# Designing an antibody against a maturase-specific domain

The target is a group II intron maturase-specific domain-containing protein from Myxococcaceae, possibly just one domain of it. The site is mostly helical, with an adjoining loop, and is rich in arginine and lysine.

Target sequence: MTGTWYPNTSPRRKKVTEVLRRVRHVLRDNRALAVQAAVGEVHALMRGWVNYFRWANSYQALDGVKHHVELKVRRFAAKRAKRGGFGWKRWSKDVVYGRWGLFGDYRVKYSAVLKAGLPPSGTITPVR

Starting antibody Fv: VH: EVQLQQSGTVLARPGASVKMSCEASGYDDDDYEIHWVKQRPGQGLEWIGAIAMFDGETSYIQKFKGKAKLTAVTSTTSVYMELSSLTNEDSAVYYCTLLDFDEDEIYWGQGTLVTVSA VL: EIVLTQSPVTLSVTPGDSVSLSCRASRDVKFEVHWFQQTSHESPRLLIKYTFFQASGIPSRFSGSGSGTDFTLSINSVETEDFGMYFCQQTYSDAYTFGGGTKLEIK

This is the structural model for those sequences.
Amino acid sequence: MTGTWYPNTSPRRKKVTEVLRRVRHVLRDNRALAVQAAVGEVHALMRGWVNYFRWANSYQALDGVKHHVELKVRRFAAKRAKRGGFGWKRWSKDVVYGRWGLFGDYRVKYSAVLKAGLPPSGTITPVR
Amino acid sequence: EVQLQQSGTVLARPGASVKMSCEASGYDDDDYEIHWVKQRPGQGLEWIGAIAMFDGETSYIQKFKGKAKLTAVTSTTSVYMELSSLTNEDSAVYYCTLLDFDEDEIYWGQGTLVTVSA
Amino acid sequence: EIVLTQSPVTLSVTPGDSVSLSCRASRDVKFEVHWFQQTSHESPRLLIKYTFFQASGIPSRFSGSGSGTDFTLSINSVETEDFGMYFCQQTYSDAYTFGGGTKLEIK
């Protein structure tokens, strides 16, 4: 096993672009479903992606990813309601993350890092 | 390919009104907005307002409320901007832009030059 | 209405230099800042969307960062075609205001 992810691995931009493309495709492919059901598919995608992508140097972008995914979900719902915009006044965060169930736990969890066997700093041990 | 075609150059007198158009092609969904941007010679970009193609809802920056009026024809992809009570300060290039929420893209028209002179 | 303040107003550099352009918002705009380039009398083009994400066809030397009120466009190893005007825009509020621009010019 070779590789030093912390100093030489910053795949954030390519990996972020890829997951956002997948979110667009999930919403497009599920456009006939109820909002909660379509958001459930986005939840599963983002939970898996966030759990995989949790190194400290990458996490400033995670807040941006969370916001962008929320925008996509809000736009999806607004289009179905025949409204412009993103429904900031129409749907509170409790609606989006609670009733619709959008995945919202993007924080680095120290226990999740320890379970994966990944160090929180400087040293990379590839996980198989 | 998405393209925005804007109407041609306008020469107008102070106090008049002008109406310019923006037509989108190569986009087959109604999930977009048309935004209008002013640029005076040698100056920066100034956002005027937007119209959502989806429901016709408009928004304007305060400076252009009552000055600019955005309309859309529901059976086409054409959007119009009317500027009223023209002054020399209205002489500029006016761009339309298309915001595509599905692909997260922003497309620009070629611009419409408006010249206001006595 | 949210005011965007870009700095510097003018940045003189030699091709090959790396530079950073600043955009500051008068209020929190989360991550809803976009960057545009205007290199001639042509229409501006989108470089970076939603703080971080390159628009289609944009070279990898362009990148963005920031959040809240402070945003940066970075150009790694400026090329001769990069000279021109750069504008930031926010889309968080109902009025999608632009910054005043930064001119990137050859030294």
């Amino acid at each position: 096993m070779t590789g030093t992810w912390y100093p030489n691995t910053s795949p954030r931009r390519k990996k972020v672009t890829e997951v956002l493309r997948r979110v667009r495709h999930v919403l497009r492919d599920n456009r006939a479903l109820a909002v909660q059901a379509a958001v459930g598919e986005v939840h599963a995608l983002m939970r898996g992606w966030v759990n995989y992508f949790r190194w400290a140097n990458s996490y400033q972008a995670l807040d941006g990813v969370k916001h962008h995914v929320e925008l996509k979900v809000r736009r999806f719902a607004a289009k179905r309601a025949k409204r412009g915009g993103f429904g900031w006044k129409r749907w509170s965060k409790d609606v989006v993350y609670g009733r619709w169930g959008l995945f919202g736990d993007y924080r680095v969890k120290y226990s999740a890092v320890l379970k994966a066997g990944l160090p929180p700093s400087g040293t990379i041990t590839p996980v198989r | 390919e998405v393209q925005l075609q804007q109407s041609g150059t306008v020469l107008a007198r102070p106090g008049a009104s002008v109406k310019m158009s923006c037509e989108a092609s190569g986009y087959d969904d109604d999930d977009y907005e048309i935004h209008w941007v002013k640029q005076r010679p040698g100056q920066g970009l100034e956002w005027i307002g937007a119209i959502a193609m989806f429901d016709g809802e408009t928004s304007y920056i305060q400076k252009f409320k009552g000055k600019a009026k955005l309309t859309a024809v529901t059976s086409t992809t054409s959007v119009y901007m009317e500027l009223s009570s023209l002054t020399n300060e209205d002489s500029a290039v006016y761009y339309c832009t298309l915001l595509d929420f599905d692909e997260d893209e922003i497309y620009w028209g070629q611009g419409t030059l408006v010249t206001v002179s006595a | 209405e949210i005011v965007l303040t870009q700095s510097p107003v003018t940045l003189s550099v030699t091709p090959g230099d790396s530079v950073s352009l600043s955009c500051r918002a008068s209020r929190d705009v989360k991550f809803e800042v976009h960057w545009f380039q205007q290199t001639s009398h042509e229409s501006p083009r989108l470089l970076i969307k939603y703080t971080f994400f390159q628009a289609s066809g944009i070279p990898s030397r362009f990148s963005g960062s920031g959040s809240g009120t402070d945003f940066t466009l970075s150009i790694n190893s400026v090329e001769t075609e990069d000279f021109g005007m750069y504008f930031c825009q926010q889309t968080y509020s109902d009025a999608y205001t632009f910054g005043g621009g930064t001119k990137l010019e050859i030294k």

Residues are numbered sequentially along each chain, not by an antibody scheme. The structures and binding outcomes here are all computed predictions, with no experimental measurements behind them.

## The heavy-chain loops and light-chain CDR1

How would binding shift if the starting antibody took on heavy-chain D31Y/D104W?

Result: It is predicted to weaken greatly. Heavy-chain D31 forms a salt bridge with target R75, while heavy-chain D104 pairs with target K72 and hydrogen-bonds to target H68. The variant cannot be placed reliably, so its contacts are unknown, but bulky aromatics plausibly suit these basic partners poorly.

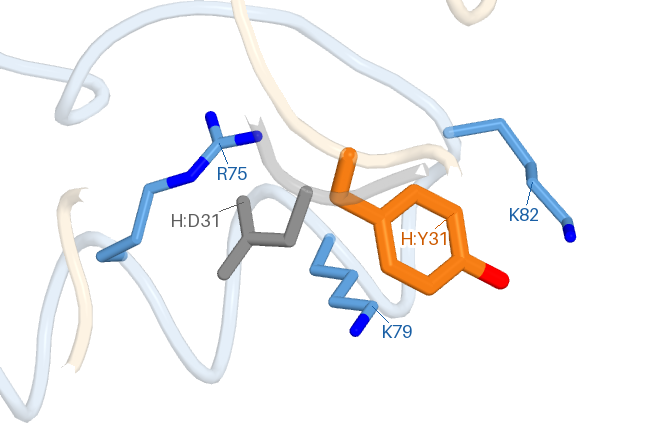
Heavy-chain D31Y is overlaid on the earlier pose near target R75, K79 and K82, with the old side chain gray, the new one orange and target residues blue. The close-ups each come from a single predicted structure, whose polar contacts are dashed; the text counts only contacts that most of the models share.

Is the variant with heavy-chain Y32V and light-chain F31Y worse at binding than the starting design?

Result: No, it is predicted to be better, and both replacements are kept. Light-chain Y31 still lies against target D63, G64 and H67, and adds a hydrogen bond to D63, presumably through its hydroxyl. Light-chain S67 gains one to target Q60. Heavy-chain position 32 has no stable contact either way, though it may contribute indirectly.

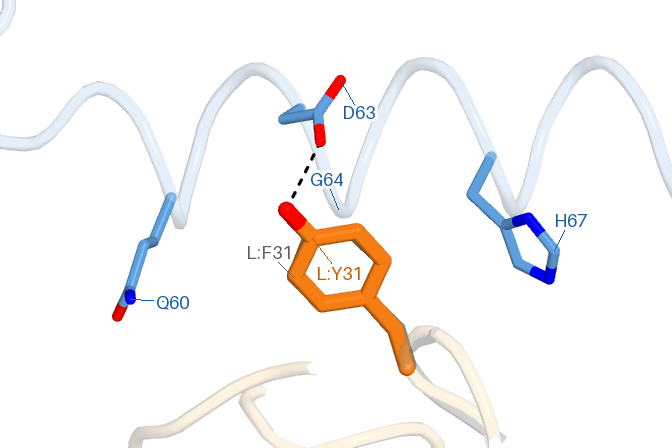
Light-chain F31Y is shown with target Q60, D63, G64 and H67.

Does heavy-chain D31E with light-chain Y31R weaken binding?

Result: Yes, predicted binding falls sharply. No dependable pose emerges. Glutamate keeps the charge but may be too long to pair well with target R75 and K79, while arginine removes the ring lying against target G64 and H67.

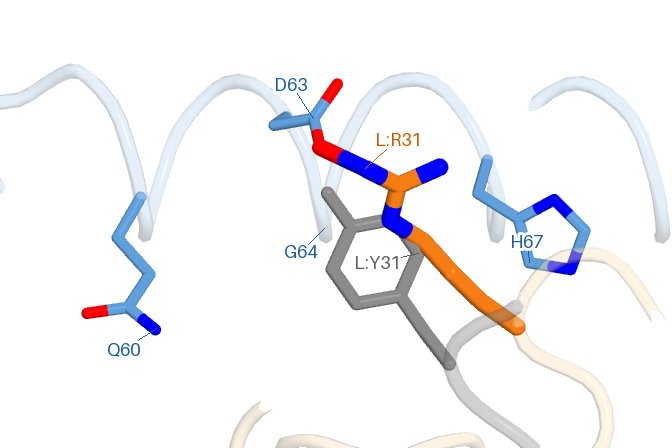
Light-chain Y31R is shown with target Q60, D63, G64 and H67.

## Light-chain CDR2 and heavy-chain CDR1 and CDR3

For binding, is light-chain F53M/T91S an improvement or a regression over the best design so far?

Result: A predicted improvement, and both replacements carry forward. Light-chain F53 touches target V16, L20, V65 and H68; methionine keeps L20 and H68, perhaps fitting more comfortably because it is flexible. Light-chain position 91 makes no lasting contact before or after, and heavy-chain D102 now rests against target R24.

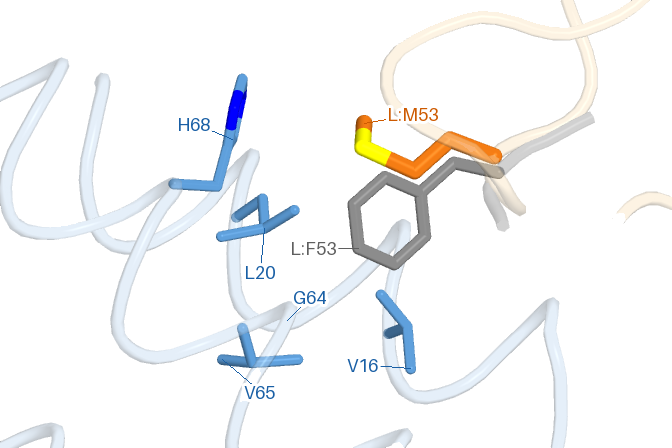
Light-chain F53M is shown with target V16, L20, V65 and H68.

What would happen to binding with heavy-chain D31G/D102I?

Result: It is expected to weaken greatly. Heavy-chain D31 and D102 lose their salt bridges to target R75 and R28 respectively, leaving only backbone hydrogen bonds at these positions. Light-chain S60 also loses its backbone bond to target R13. Poorer charge pairing is a likely cause.

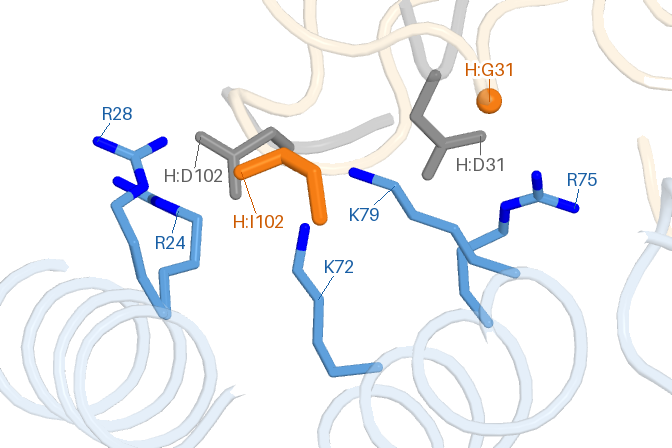
Heavy-chain D31G/D102I is shown with target R24, R28, K72, R75 and K79.

Is the light-chain K30I/Y50L variant worse at binding than the best design so far?

Result: Yes, far worse in the prediction. Light-chain position 30 touches target H67 either way. Light-chain Y50 spans target H68 and L71, whereas leucine reaches only H68, suggesting that the broad ring matters. Light-chain E32 also loses target L71, and light-chain F62 its backbone bond to target R13.

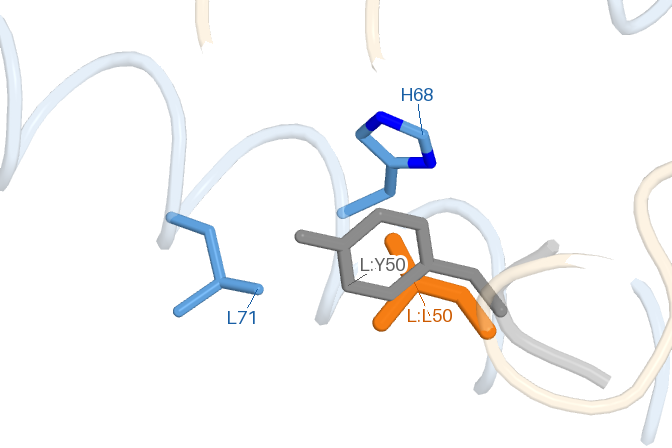
Light-chain Y50L is shown with target H68 and L71.

Does heavy-chain D30F with light-chain Y50T weaken binding?

Result: Yes, modelled binding is much weaker. Heavy-chain D30 has a salt bridge to target K79, but phenylalanine finds no stable partner. The small light-chain T50 only grazes target H67 and H68, giving up tyrosine's packing. Either loss could explain the drop.

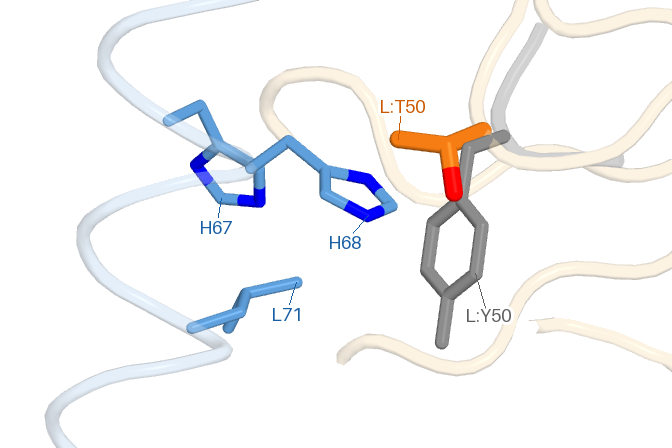
Light-chain Y50T is shown with target H67, H68 and L71.

Is heavy-chain A52S/E103I an improvement or a regression in binding?

Result: A computed improvement, and both replacements are kept. Heavy-chain position 103 trades a salt bridge with target R24 for packing against it, which arginine's long hydrocarbon stem allows. In this design heavy-chain D102 forms a salt bridge with that arginine, which may compensate. Heavy-chain position 52 has no persistent contact in either form.

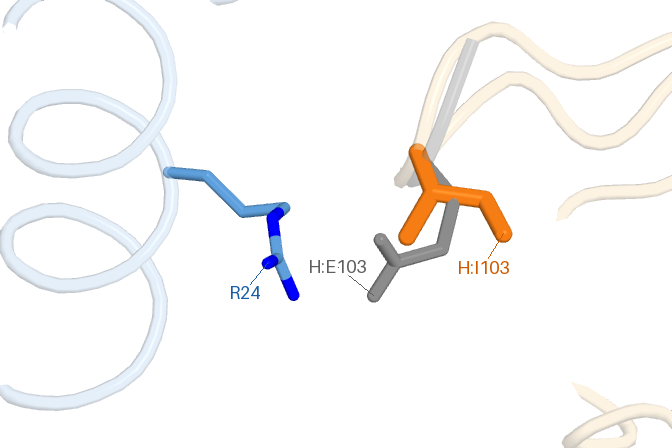
Heavy-chain E103I is shown with target R24.

How would binding shift with heavy-chain D31T and light-chain Y50W?

Result: It is predicted to weaken greatly. The variant's placement is too uncertain for contacts to explain why. Threonine lacks the charge that pairs with target R75, and tryptophan may be too large beside target H68 and L71.

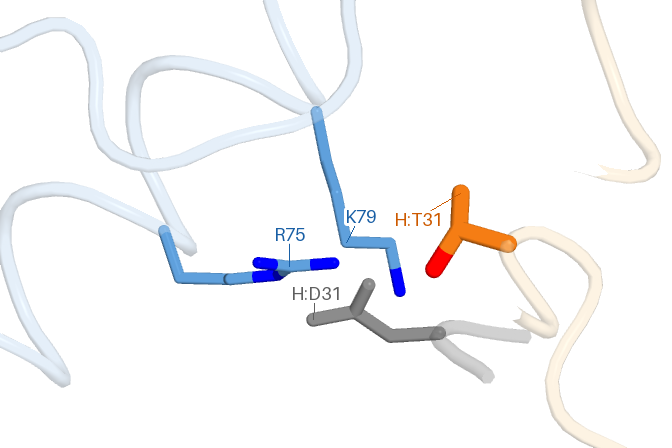
Heavy-chain D31T is overlaid on the earlier pose beside target R75 and K79.

Does the variant with heavy-chain F101W and light-chain Y50M bind worse than the best design so far?

Result: Yes, it is expected to be far worse. Heavy-chain W101 keeps target F86 but loses phenylalanine's packing on target R75 and backbone bond to target K72. Light-chain M50 holds target H68 but not L71. Although light-chain M53 gains target V16, heavy-chain D30 and E33 lose their salt bridges to target K79 and R75, perhaps displaced by the larger ring.

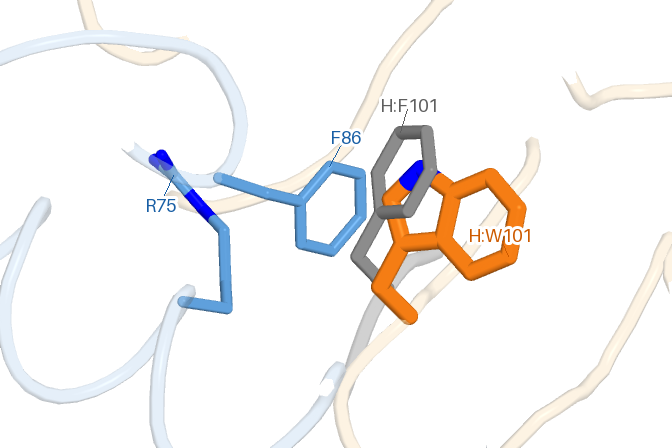
Heavy-chain F101W is shown with target R75 and F86.

## Heavy-chain CDR1 and CDR2

Does heavy-chain D30E/D31V weaken binding?

Result: Yes, by a large predicted margin. Heavy-chain E30 fails to keep the salt bridge to target K79, although heavy-chain D102 picks one up. Heavy-chain V31 still touches target R75 and K79, but neither it nor heavy-chain E33 has a salt bridge to that arginine. Packing alone seems insufficient here.

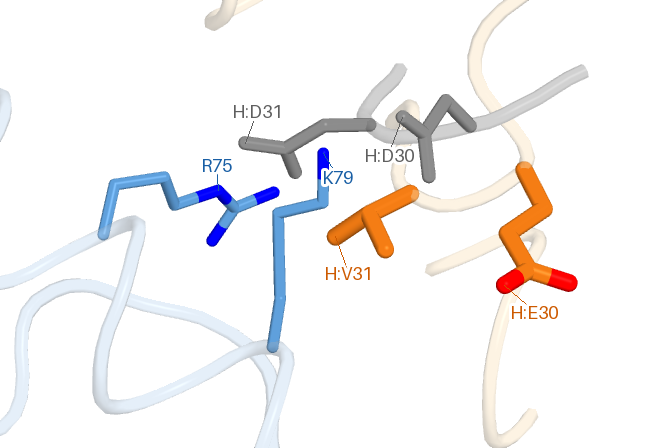
Heavy-chain D30E/D31V is shown with target R75 and K79.

How would binding respond to heavy-chain D31G/D55G?

Result: It is computed to weaken greatly. Heavy-chain G31 offers target R75 a backbone hydrogen bond in place of a salt bridge. Heavy-chain G55 loses aspartate's bond to the backbone of target G84, and heavy-chain F54 slips off target R83. The glycines may also loosen both loops.

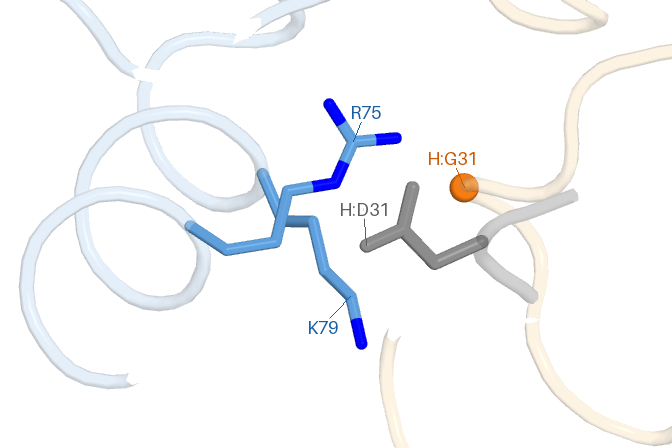
Heavy-chain D31G is shown with target R75 and K79.

## The target's helices and adjoining loop

Is the variant with heavy-chain I103P and light-chain Y31H worse at binding than the best design so far?

Result: Yes, it is predicted to be much worse. Proline only brushes target R24. Histidine keeps the hydrogen bond to target D63 and adds one to the backbone of target G64, but loses packing on target Q60 and H67. Heavy-chain D102 loses its backbone bond to target K72, possibly because proline reshapes the loop, and the heavy-chain D30 and E33 salt bridges disappear.

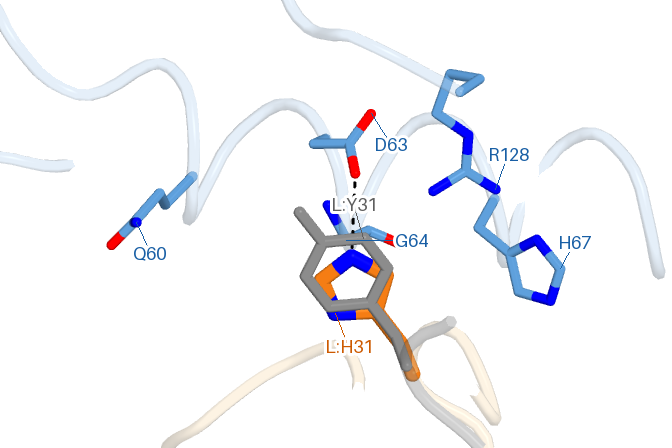
Light-chain Y31H is shown with target Q60, D63, G64 and H67.

Does heavy-chain F54L/D104L weaken binding?

Result: Yes, severely in the prediction. Heavy-chain F54 covers target K79, K82 and R83, while leucine reaches only K79. Heavy-chain L104 cannot supply aspartate's hydrogen bond to target H68 or salt bridge to target K72. The heavy-chain D30 and E33 salt bridges and F101 backbone bond also go, suggesting wider disruption.

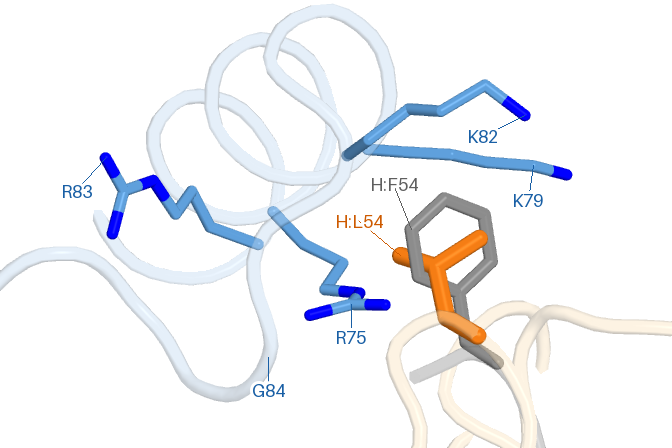
Heavy-chain F54L is shown with target K79, K82, R83 and G84.

For binding, is heavy-chain D55E with light-chain Q54L an improvement or a regression?

Result: A predicted regression, though milder than the others. Heavy-chain E55, perhaps too long, loses the hydrogen bond to the backbone of target G84, and heavy-chain F54 loses target R83. Light-chain L54 scarcely reaches target R13, against which glutamine packs.

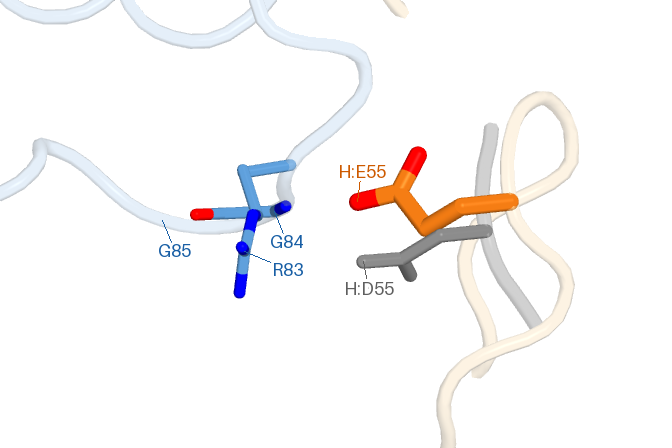
Heavy-chain D55E is shown with target R83, G84 and G85.

## The whole interface

The best design combines heavy-chain Y32V/A52S/E103I with light-chain F31Y/F53M/T91S. It is predicted to bind far better than the start, and its modelled interface is moderately confident.

Final sequence: VH: EVQLQQSGTVLARPGASVKMSCEASGYDDDDVEIHWVKQRPGQGLEWIGAISMFDGETSYIQKFKGKAKLTAVTSTTSVYMELSSLTNEDSAVYYCTLLDFDIDEIYWGQGTLVTVSA VL: EIVLTQSPVTLSVTPGDSVSLSCRASRDVKYEVHWFQQTSHESPRLLIKYTFMQASGIPSRFSGSGSGTDFTLSINSVETEDFGMYFCQQSYSDAYTFGGGTKLEIK

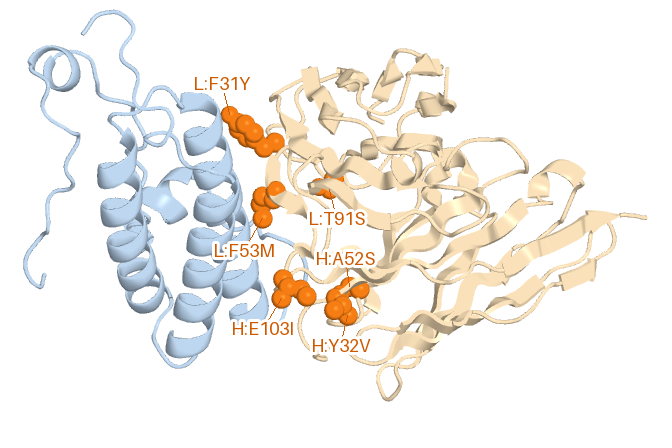
The final complex shows the target in pale blue and the antibody in pale orange, with side chains that differ from the start as orange spheres.

Because replacements come in pairs, preferences at single positions are inferences. On the heavy chain, the predictions favor acids facing the target's basic residues: D30 at target K79, D31 and E33 at target R75, D102 at target R24, and D104 at target K72. They also favor heavy-chain D55 against the target loop's backbone, and phenylalanines at heavy-chain positions 54 and 101 for packing. Not every acid is needed, since heavy-chain position 103 accepts isoleucine.

On the light chain, they favor Y31 for packing and a hydrogen bond to target D63, Y50 across target H68 and L71, and M53 against target L20 and H68.

The predictions argue against replacing heavy-chain D31 or light-chain Y50, lengthening contacting aspartates to glutamate, resizing the heavy-chain phenylalanines, or putting glycine or proline where a side chain already engages the target.